# Single-residue changes in a minibinder against a Bacillales Nudix hydrolase domain-containing protein

Target sequence: MKHSGRVIILENDHVLLIKRTKKEQVYYVFPGGKAEAGETPEMTAIREAYEELGVQVELETCFFELDFNGVRQFYYLASITGGVLGTGTAEEFTTGEGTYELVWVHIPELGNHPVVPLEVVEKLVK

Starting binder, 84 residues: SLSELFLSVEARFKDKEGEEEEVTIYLKKVGDKYKIVIVYNEDGKEDEVLDILIKAGLKNAEFSLEELLEVLRKNGIKILKVKN

In silico complex, binder last:
Amino acid sequence: MKHSGRVIILENDHVLLIKRTKKEQVYYVFPGGKAEAGETPEMTAIREAYEELGVQVELETCFFELDFNGVRQFYYLASITGGVLGTGTAEEFTTGEGTYELVWVHIPELGNHPVVPLEVVEKLVK
Amino acid sequence: SLSELFLSVEARFKDKEGEEEEVTIYLKKVGDKYKIVIVYNEDGKEDEVLDILIKAGLKNAEFSLEELLEVLRKNGIKILKVKN
């Protein structure tokens, strides 16, 4: 089974998500993605934060793990330590198929947004 | 609202290059039927399954679970798990 690394970045009771709009659907995901060869989940989360968000992060703790979509997923609480938020260069930000937007979502209102996976949202909202 | 999700269907499909991928289809219950909320693949490859579902008329419709599963099977998509 492959693994993925994702970050939970919190600021003023908001969490940073990526809103994707494509093919008549909208969903929100935590920044992150699948590991490259030889990466730990931590290395993956840090690399993906840079690629997708344009930032350097420090991981604090693994907030949640689950098997989802055929992948073992690791979610880390993280803080931004450098870079410029919104300057990510990930391929999906440059394709013509749909849109990716960085969105700060008020944590108590997460249940009103189609965030994937639901299990992480349920843990974060309580 | 995610609080209204009642089922997810996990399935396996082959992408355009023949690589096996997994998709998760989130459904909400509408009366005795279901409606698609989100179709998701970790790598953003859900478009291939979305196109199938749109062509079958299911993306914006209400349907029975068996109707969805049949469309998936007819298009070579293997059902792995149905989860509440």
């Amino acid at each position: 089974m492959k693994h993925s690394g994702r970050v939970i970045i919190l600021e003023n009771d908001h969490v940073l998500l990526i809103k994707r709009t494509k093919k008549e659907q909208v969903y929100y995901v935590f920044p992150g993605g699948k590991a490259e060869a030889g990466e730990t989940p931590e290395m993956t989360a840090i690399r993906e934060a840079y690629e997708e968000l344009g930032v350097q992060v420090e991981l604090e703790t693994c907030f949640f793990e689950l098997d989802f979509n055929g992948v073992r997923q690791f979610y880390y609480l993280a803080s931004i330590t450098g870079g410029v938020l919104g300057t990510g260069t990930a391929e999906e930000f440059t394709t013509g198929e749909g849109t990716y937007e960085l969105v700060w979502v008020h944590i108590p209102e997460l249940g009103n947004h189609p965030v994937v996976p639901l299990e992480v949202v349920e843990k974060l909202v309580k | 609202s995610l609080s209204e999700l009642f089922l997810s269907v996990e399935a396996r499909f082959k992408d355009k290059e023949g690589e096996e991928e997994e998709v998760t289809i989130y459904l909400k219950k509408v009366g005795d039927k279901y409606k698609i909320v989100i179709v998701y693949n970790e790598d953003g490859k859900e478009d291939e399954v979305l196109d199938i579902l749109i062509k079958a008329g299911l993306k914006n419709a209400e349907f029975s679970l068996e109707e969805l599963l049949e469309v998936l099977r007819k298009n070579g998509i293997k059902i792995l798990k149905v989860k509440n």

The site on this Nudix hydrolase domain-containing protein combines a largely nonpolar patch (Tyr27, Val29, Phe68, Pro114, Val116) with basic residues (Arg6, Lys22, Lys23, Lys34). The binder meets it mainly through its second and third strands, an acidic loop and its first helix. All structures here are computed, and effects on binding are predicted from those models rather than measured. Each variant makes one change to the parent, the best design up to that point.

## 1. Leu50 to Asn

Changing Leu50 to Asn in the first helix leaves predicted affinity about level. Leucine rests against target Lys23 and Gln25, whereas the polar asparagine only grazes Gln25. This packing seems to contribute little, and the parent stands.

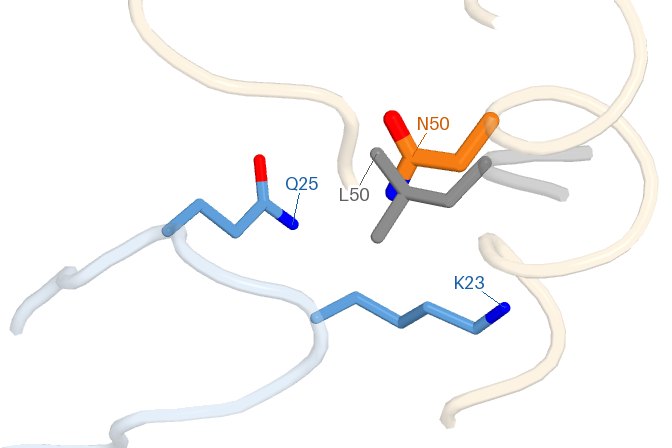
Leu50 to Asn beside target Lys23 and Gln25, with the old side chain gray, the new one orange and target residues blue. Here and below, any dashes link polar atoms that lie close in one sampled model; the text goes by what most predictions agree on, which may be fewer bonds.

## 2. Tyr40 to Leu

Predicted affinity falls when Tyr40, on the third strand, becomes Leu. Tyrosine lies against target Tyr27, Val29, Phe68 and Val116. Leucine adds a backbone hydrogen bond to target Asn69 but loses Val29 and Val116, suggesting that it is too small to cover the patch.

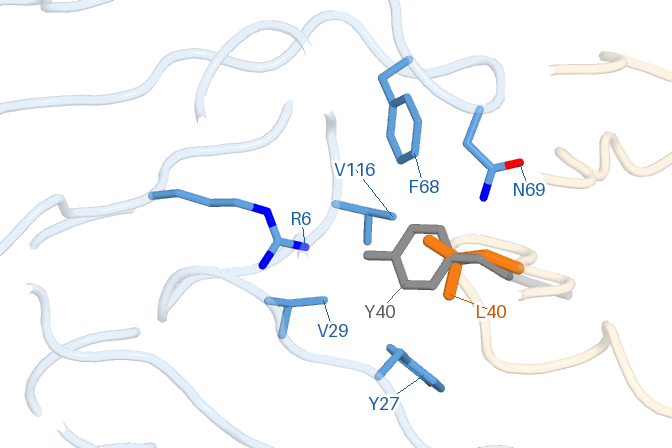
Tyr40 to Leu among target Tyr27, Val29, Phe68 and Val116.

## 3. Tyr40 to Arg

With Arg in place of Tyr40, predicted affinity also falls. Arginine reaches target Tyr27, Val29 and Val116, but misses Phe68 and brings positive charge near target Arg6. Both replacements point to the value of a broad, uncharged ring, and Tyr40 stays.

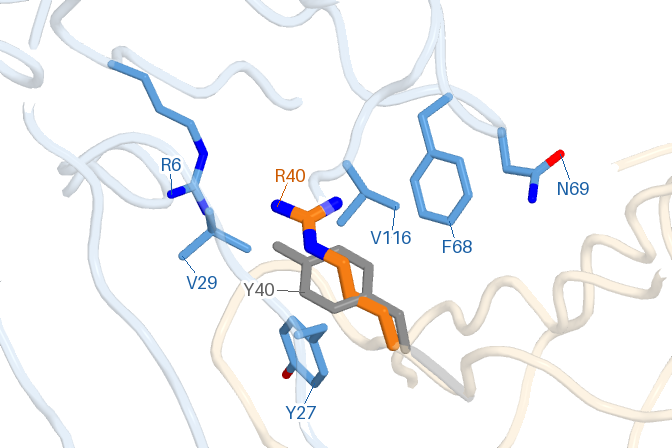
Tyr40 to Arg with target Arg6, Tyr27, Val29, Phe68 and Val116.

## 4. Leu5 to Asn

Leu5 to Asn, in the N-terminal loop, raises predicted affinity and is carried forward. Neither residue holds a steady target contact. Nearby, binder Ser3 gains hydrogen bonds to target Glu122, and binder Phe6 meets target Leu118, while binder Leu2 loses its backbone bond to target Gly111. Similar shifts occur without benefit in variants 1 and 2, so the contacts do not clearly explain the gain.

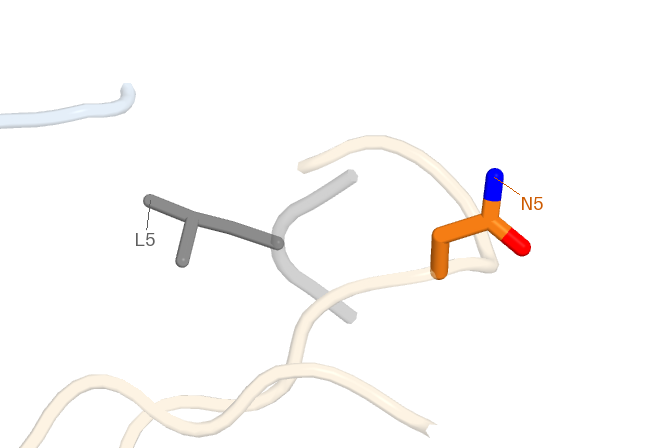
Leu5 to Asn, with the old binder laid onto the new pose and no target residue close enough to draw.

## 5. Ile38 to Val

Predicted affinity rises when third-strand Ile38 is shortened to Val, and this variant becomes the parent. Both residues contact target Tyr27, Pro114 and Val116, and binder Leu50 now also meets target Glu24. The smaller branched side chain may fit more comfortably, although its unchanged partners leave the cause uncertain.

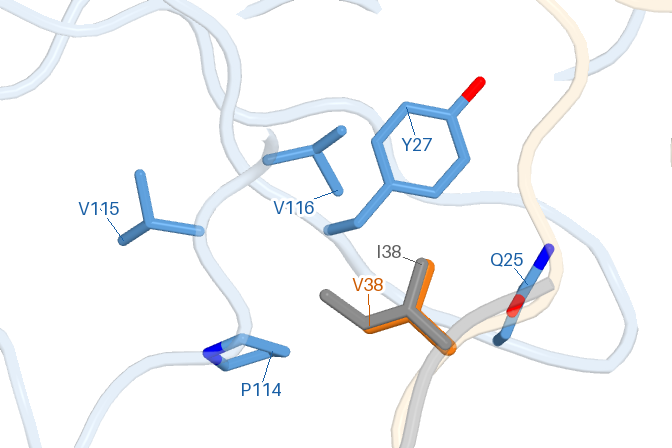
Ile38 to Val beside target Tyr27, Pro114 and Val116.

## 6. Glu42 to Ser

Replacing Glu42 with Ser in the acidic loop lowers predicted affinity. On the target, glutamate forms a salt bridge with Arg6, hydrogen bonds to Gln73 and, through its backbone, to Asn69, and leans against Lys34. Serine merely brushes Lys34, apparently lacking the reach and charge for this network.

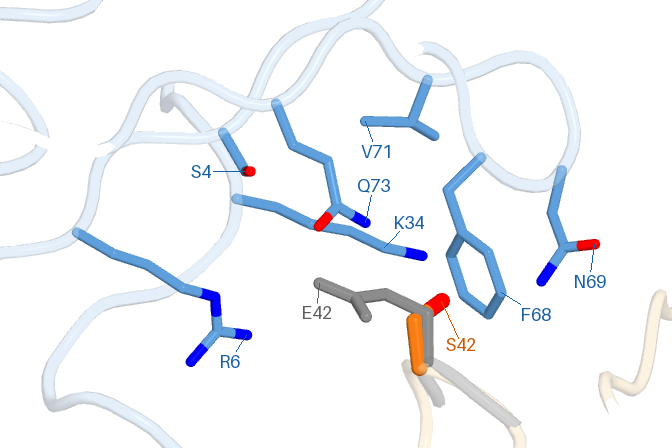
Glu42 to Ser with target Arg6, Lys34, Asn69 and Gln73.

## 7. Val39 to Arg

When third-strand Val39 becomes Arg, predicted affinity falls sharply. The backbone hydrogen bond to target Gln25 survives, but binder Tyr40 loses target Val29 and binder Glu46 loses target Tyr27. A long, charged replacement for strand-favoring valine may unsettle its neighbors, at a cost that a new salt bridge from binder Asp47 to target Lys23 does not repay.

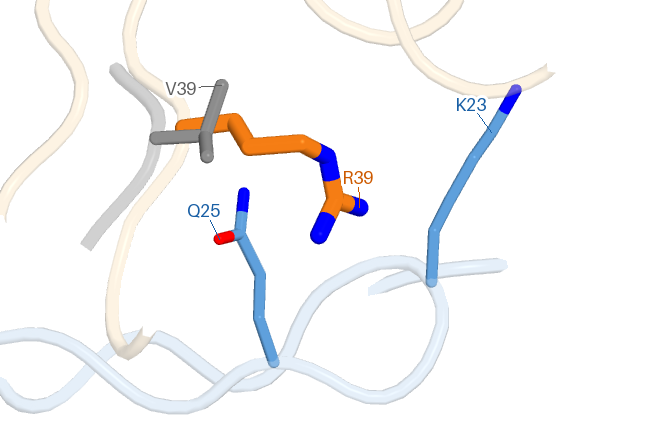
Val39 to Arg near target Lys23 and Gln25.

## 8. Tyr26 to Trp

Enlarging second-strand Tyr26 to Trp brings a fall in predicted affinity. Tryptophan keeps the contacts with target Val116, Pro117 and Leu118 and a hydrogen bond to Glu119. It gives up target Phe68 and the hydrogen bond to the Leu118 backbone, while binder Val38 loses target Pro114. Tyrosine's shape and hydroxyl appear better matched to this surface than the bulkier indole.

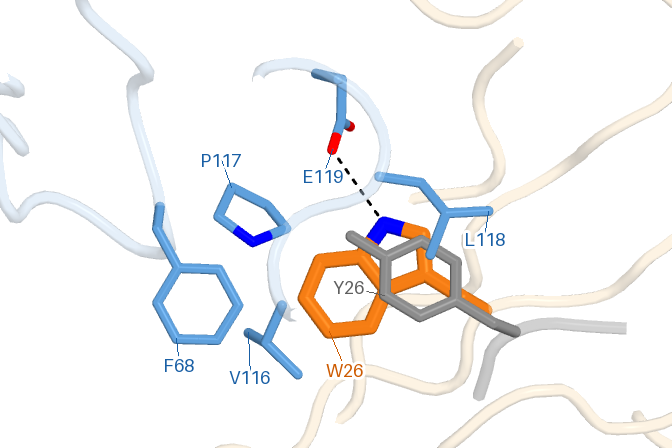
Tyr26 to Trp with target Phe68, Val116, Pro117, Leu118 and Glu119.

## 9. Glu42 to His

Predicted affinity falls steeply with His in place of loop residue Glu42. Histidine touches target Lys34, Phe68 and Gln73 and makes backbone hydrogen bonds to Arg6 and Arg20, but the Arg6 salt bridge and Gln73 hydrogen bond disappear. Binder Tyr26 also loses target Phe68. Taken with serine, this suggests that filling the space cannot substitute for the carboxylate.

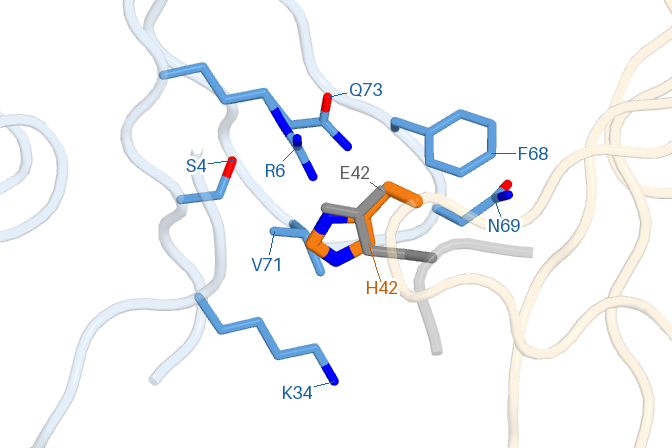
Glu42 to His among target Arg6, Lys34, Phe68 and Gln73.

## 10. Val37 to Trp

With third-strand Val37 changed to Trp, predicted affinity rises, giving a new parent. Valine reaches only target Pro114, whereas tryptophan spreads across Asn112, His113 and Pro114. The extra surface covered by the indole plausibly outweighs a lost contact between binder Leu2 and target Leu118.

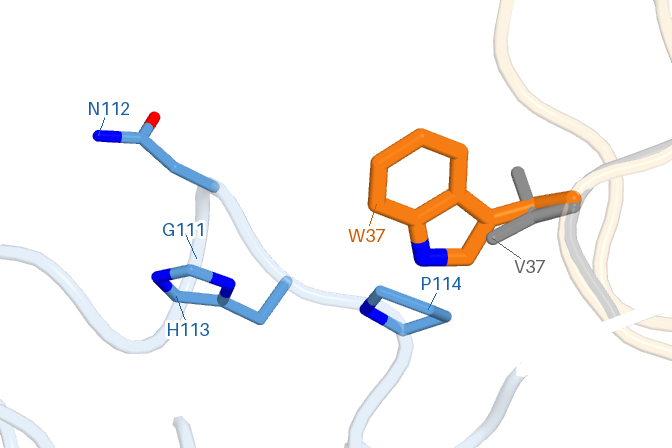
Val37 to Trp beside target Asn112, His113 and Pro114.

## 11. Lys59 to Arg

Exchanging loop residue Lys59 for Arg makes no appreciable difference to predicted affinity. Both long, basic side chains donate a hydrogen bond to the backbone of target Glu24, so they seem to do the same job. Lysine remains.

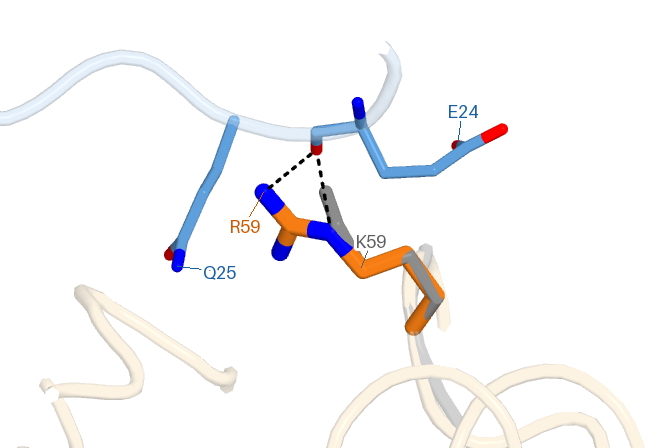
Lys59 to Arg near target Glu24 and Gln25.

## 12. Leu50 to Phe

Predicted affinity holds steady when helical Leu50 becomes Phe, and the change is not kept. Either residue sits against target Glu24 and Gln25. New salt bridges, from binder Asp51 to target Lys23 and binder Lys59 to target Glu24, bring no evident benefit, perhaps because water competes for these charges.

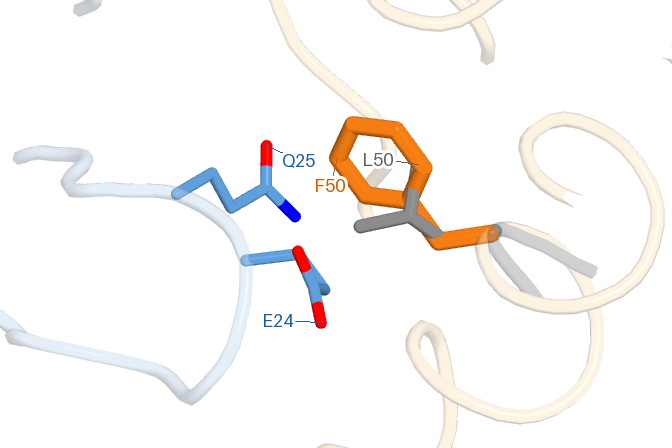
Leu50 to Phe beside target Glu24 and Gln25.

## 13. Asp43 to Glu

Lengthening Asp43 to Glu in the acidic loop leaves predicted affinity essentially unchanged. The salt bridge to target Lys34 persists, although binder Glu42 loses contact with that lysine. A flexible lysine can probably accommodate either acid, and Asp43 stays.

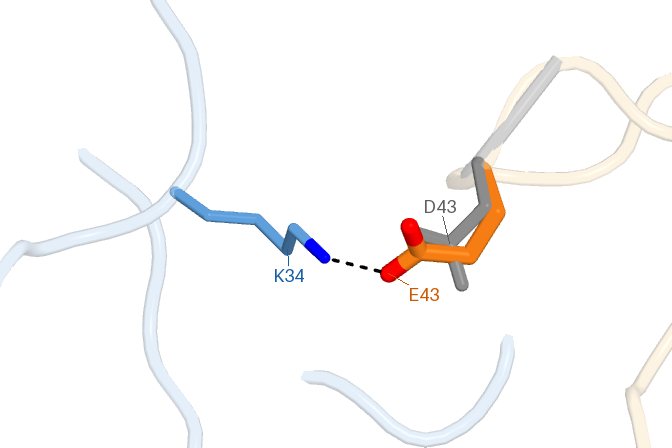
Asp43 to Glu with target Lys34.

## 14. Glu22 to Phe

Glu22 to Phe, on the second strand, roughly matches the parent in predicted affinity and is not adopted. Both residues contact target Asn69, while a hydrogen bond to the backbone of target Gly70 gives way to packing against that glycine. The trade appears even.

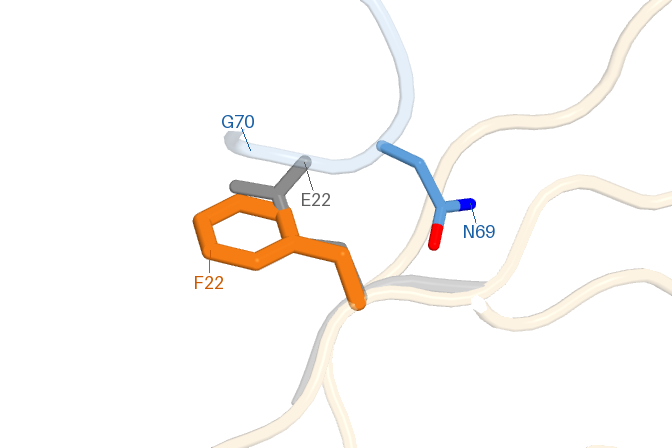
Glu22 to Phe near target Asn69 and Gly70.

## 15. Glu46 to Asp

Predicted affinity is much the same after helical Glu46 is shortened to Asp. The salt bridge to target Lys22 and hydrogen bond to target Tyr27 remain, though packing against Tyr27 is lost. The carboxylate seems more relevant than chain length, and the parent keeps glutamate.

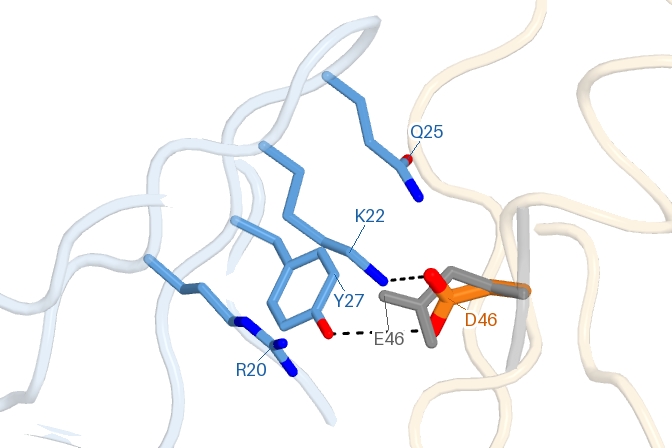
Glu46 to Asp with target Lys22 and Tyr27.

## 16. Val23 to Pro

Putting Pro in place of second-strand Val23 lowers predicted affinity. Both residues only skim target Asn69, so the effect is probably indirect. Proline lacks an amide hydrogen and restricts the backbone, which may distort the strand. Consistent with this, binder Tyr26 loses target Pro117.

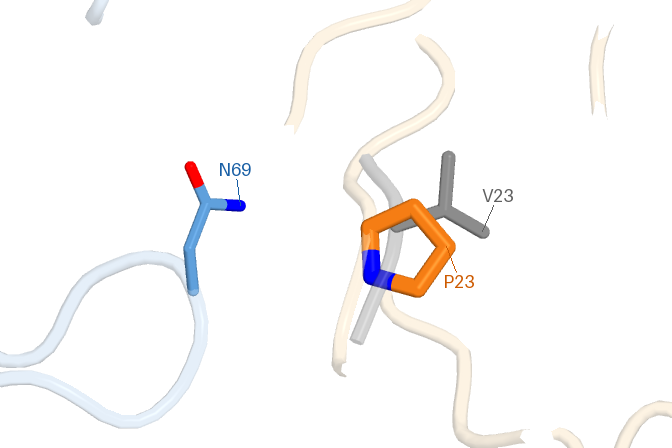
Val23 to Pro beside target Asn69.

## 17. Glu22 to Asp

Shortening second-strand Glu22 to Asp is about neutral for predicted affinity, so the parent stands. Aspartate preserves glutamate's interactions, adding a backbone hydrogen bond to target Asn69 and packing against target Gly70. Together with the phenylalanine variant, this suggests a permissive position.

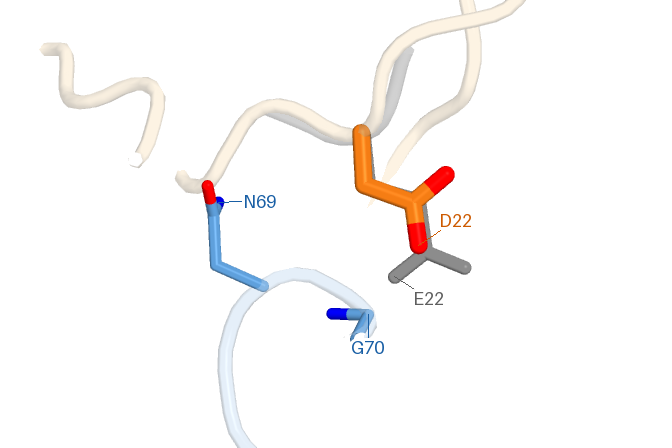
Glu22 to Asp with target Asn69 and Gly70.

## 18. Lys83 to Thr

Predicted affinity stays level when fourth-strand Lys83 becomes Thr, and lysine is retained. Threonine loses the salt bridge to target Glu119 and forms no lasting contact in its place, implying that this ion pair adds little.

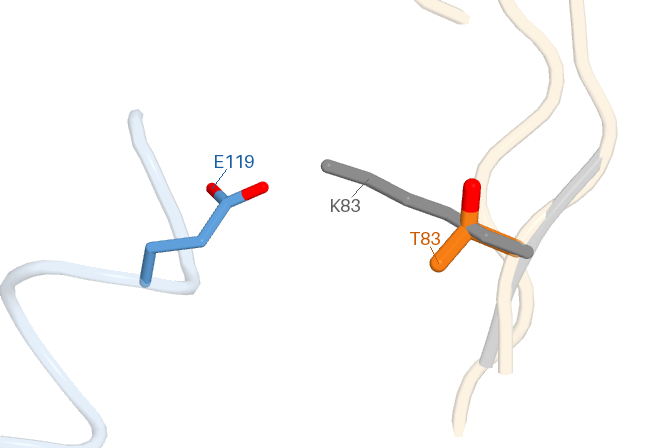
Lys83 to Thr near target Glu119.

## The final design and the target's preferences

The best design combines Leu5 to Asn, Ile38 to Val and Val37 to Trp. Its predicted affinity is far above that of the starting binder, and its interface is modelled with confidence.

Final binder: SLSENFLSVEARFKDKEGEEEEVTIYLKKVGDKYKIWVVYNEDGKEDEVLDILIKAGLKNAEFSLEELLEVLRKNGIKILKVKN

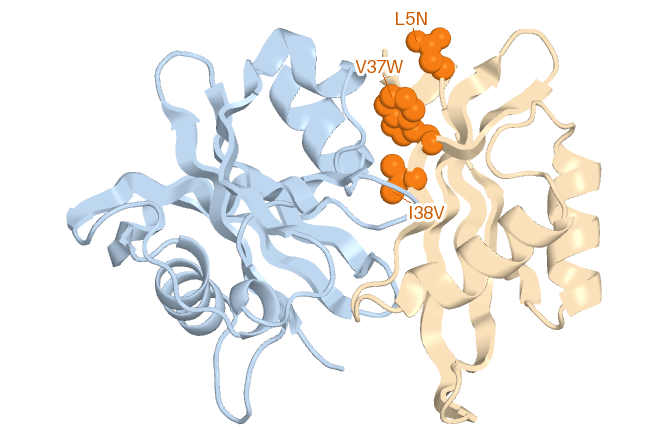
The final complex, with the target pale blue, the binder pale orange and side chains that differ from the start as orange spheres.

The predictions favor an interface carried by aromatic strand residues and a well-placed acid. Binder Tyr40 covers target Tyr27, Val29, Phe68 and Val116, while binder Tyr26 combines ring packing with hydrogen bonds to target Leu118 and Glu119. Binder Glu42 supplies a carboxylate for target Arg6 and Gln73. Around target Pro114, the preference is for a broad ring at binder position 37 and compact valine at 38. Asn is favored over Leu at binder position 5, for unclear reasons.

Binder positions 22, 50, 59 and 83 tolerate the replacements tried, and 43 and 46 accept either acid. The models argue against Leu or Arg at binder position 40, Trp at 26, Ser or especially His at 42, and Pro at 23 or especially Arg at 39, where strand valines appear to matter despite little side-chain contact with the target.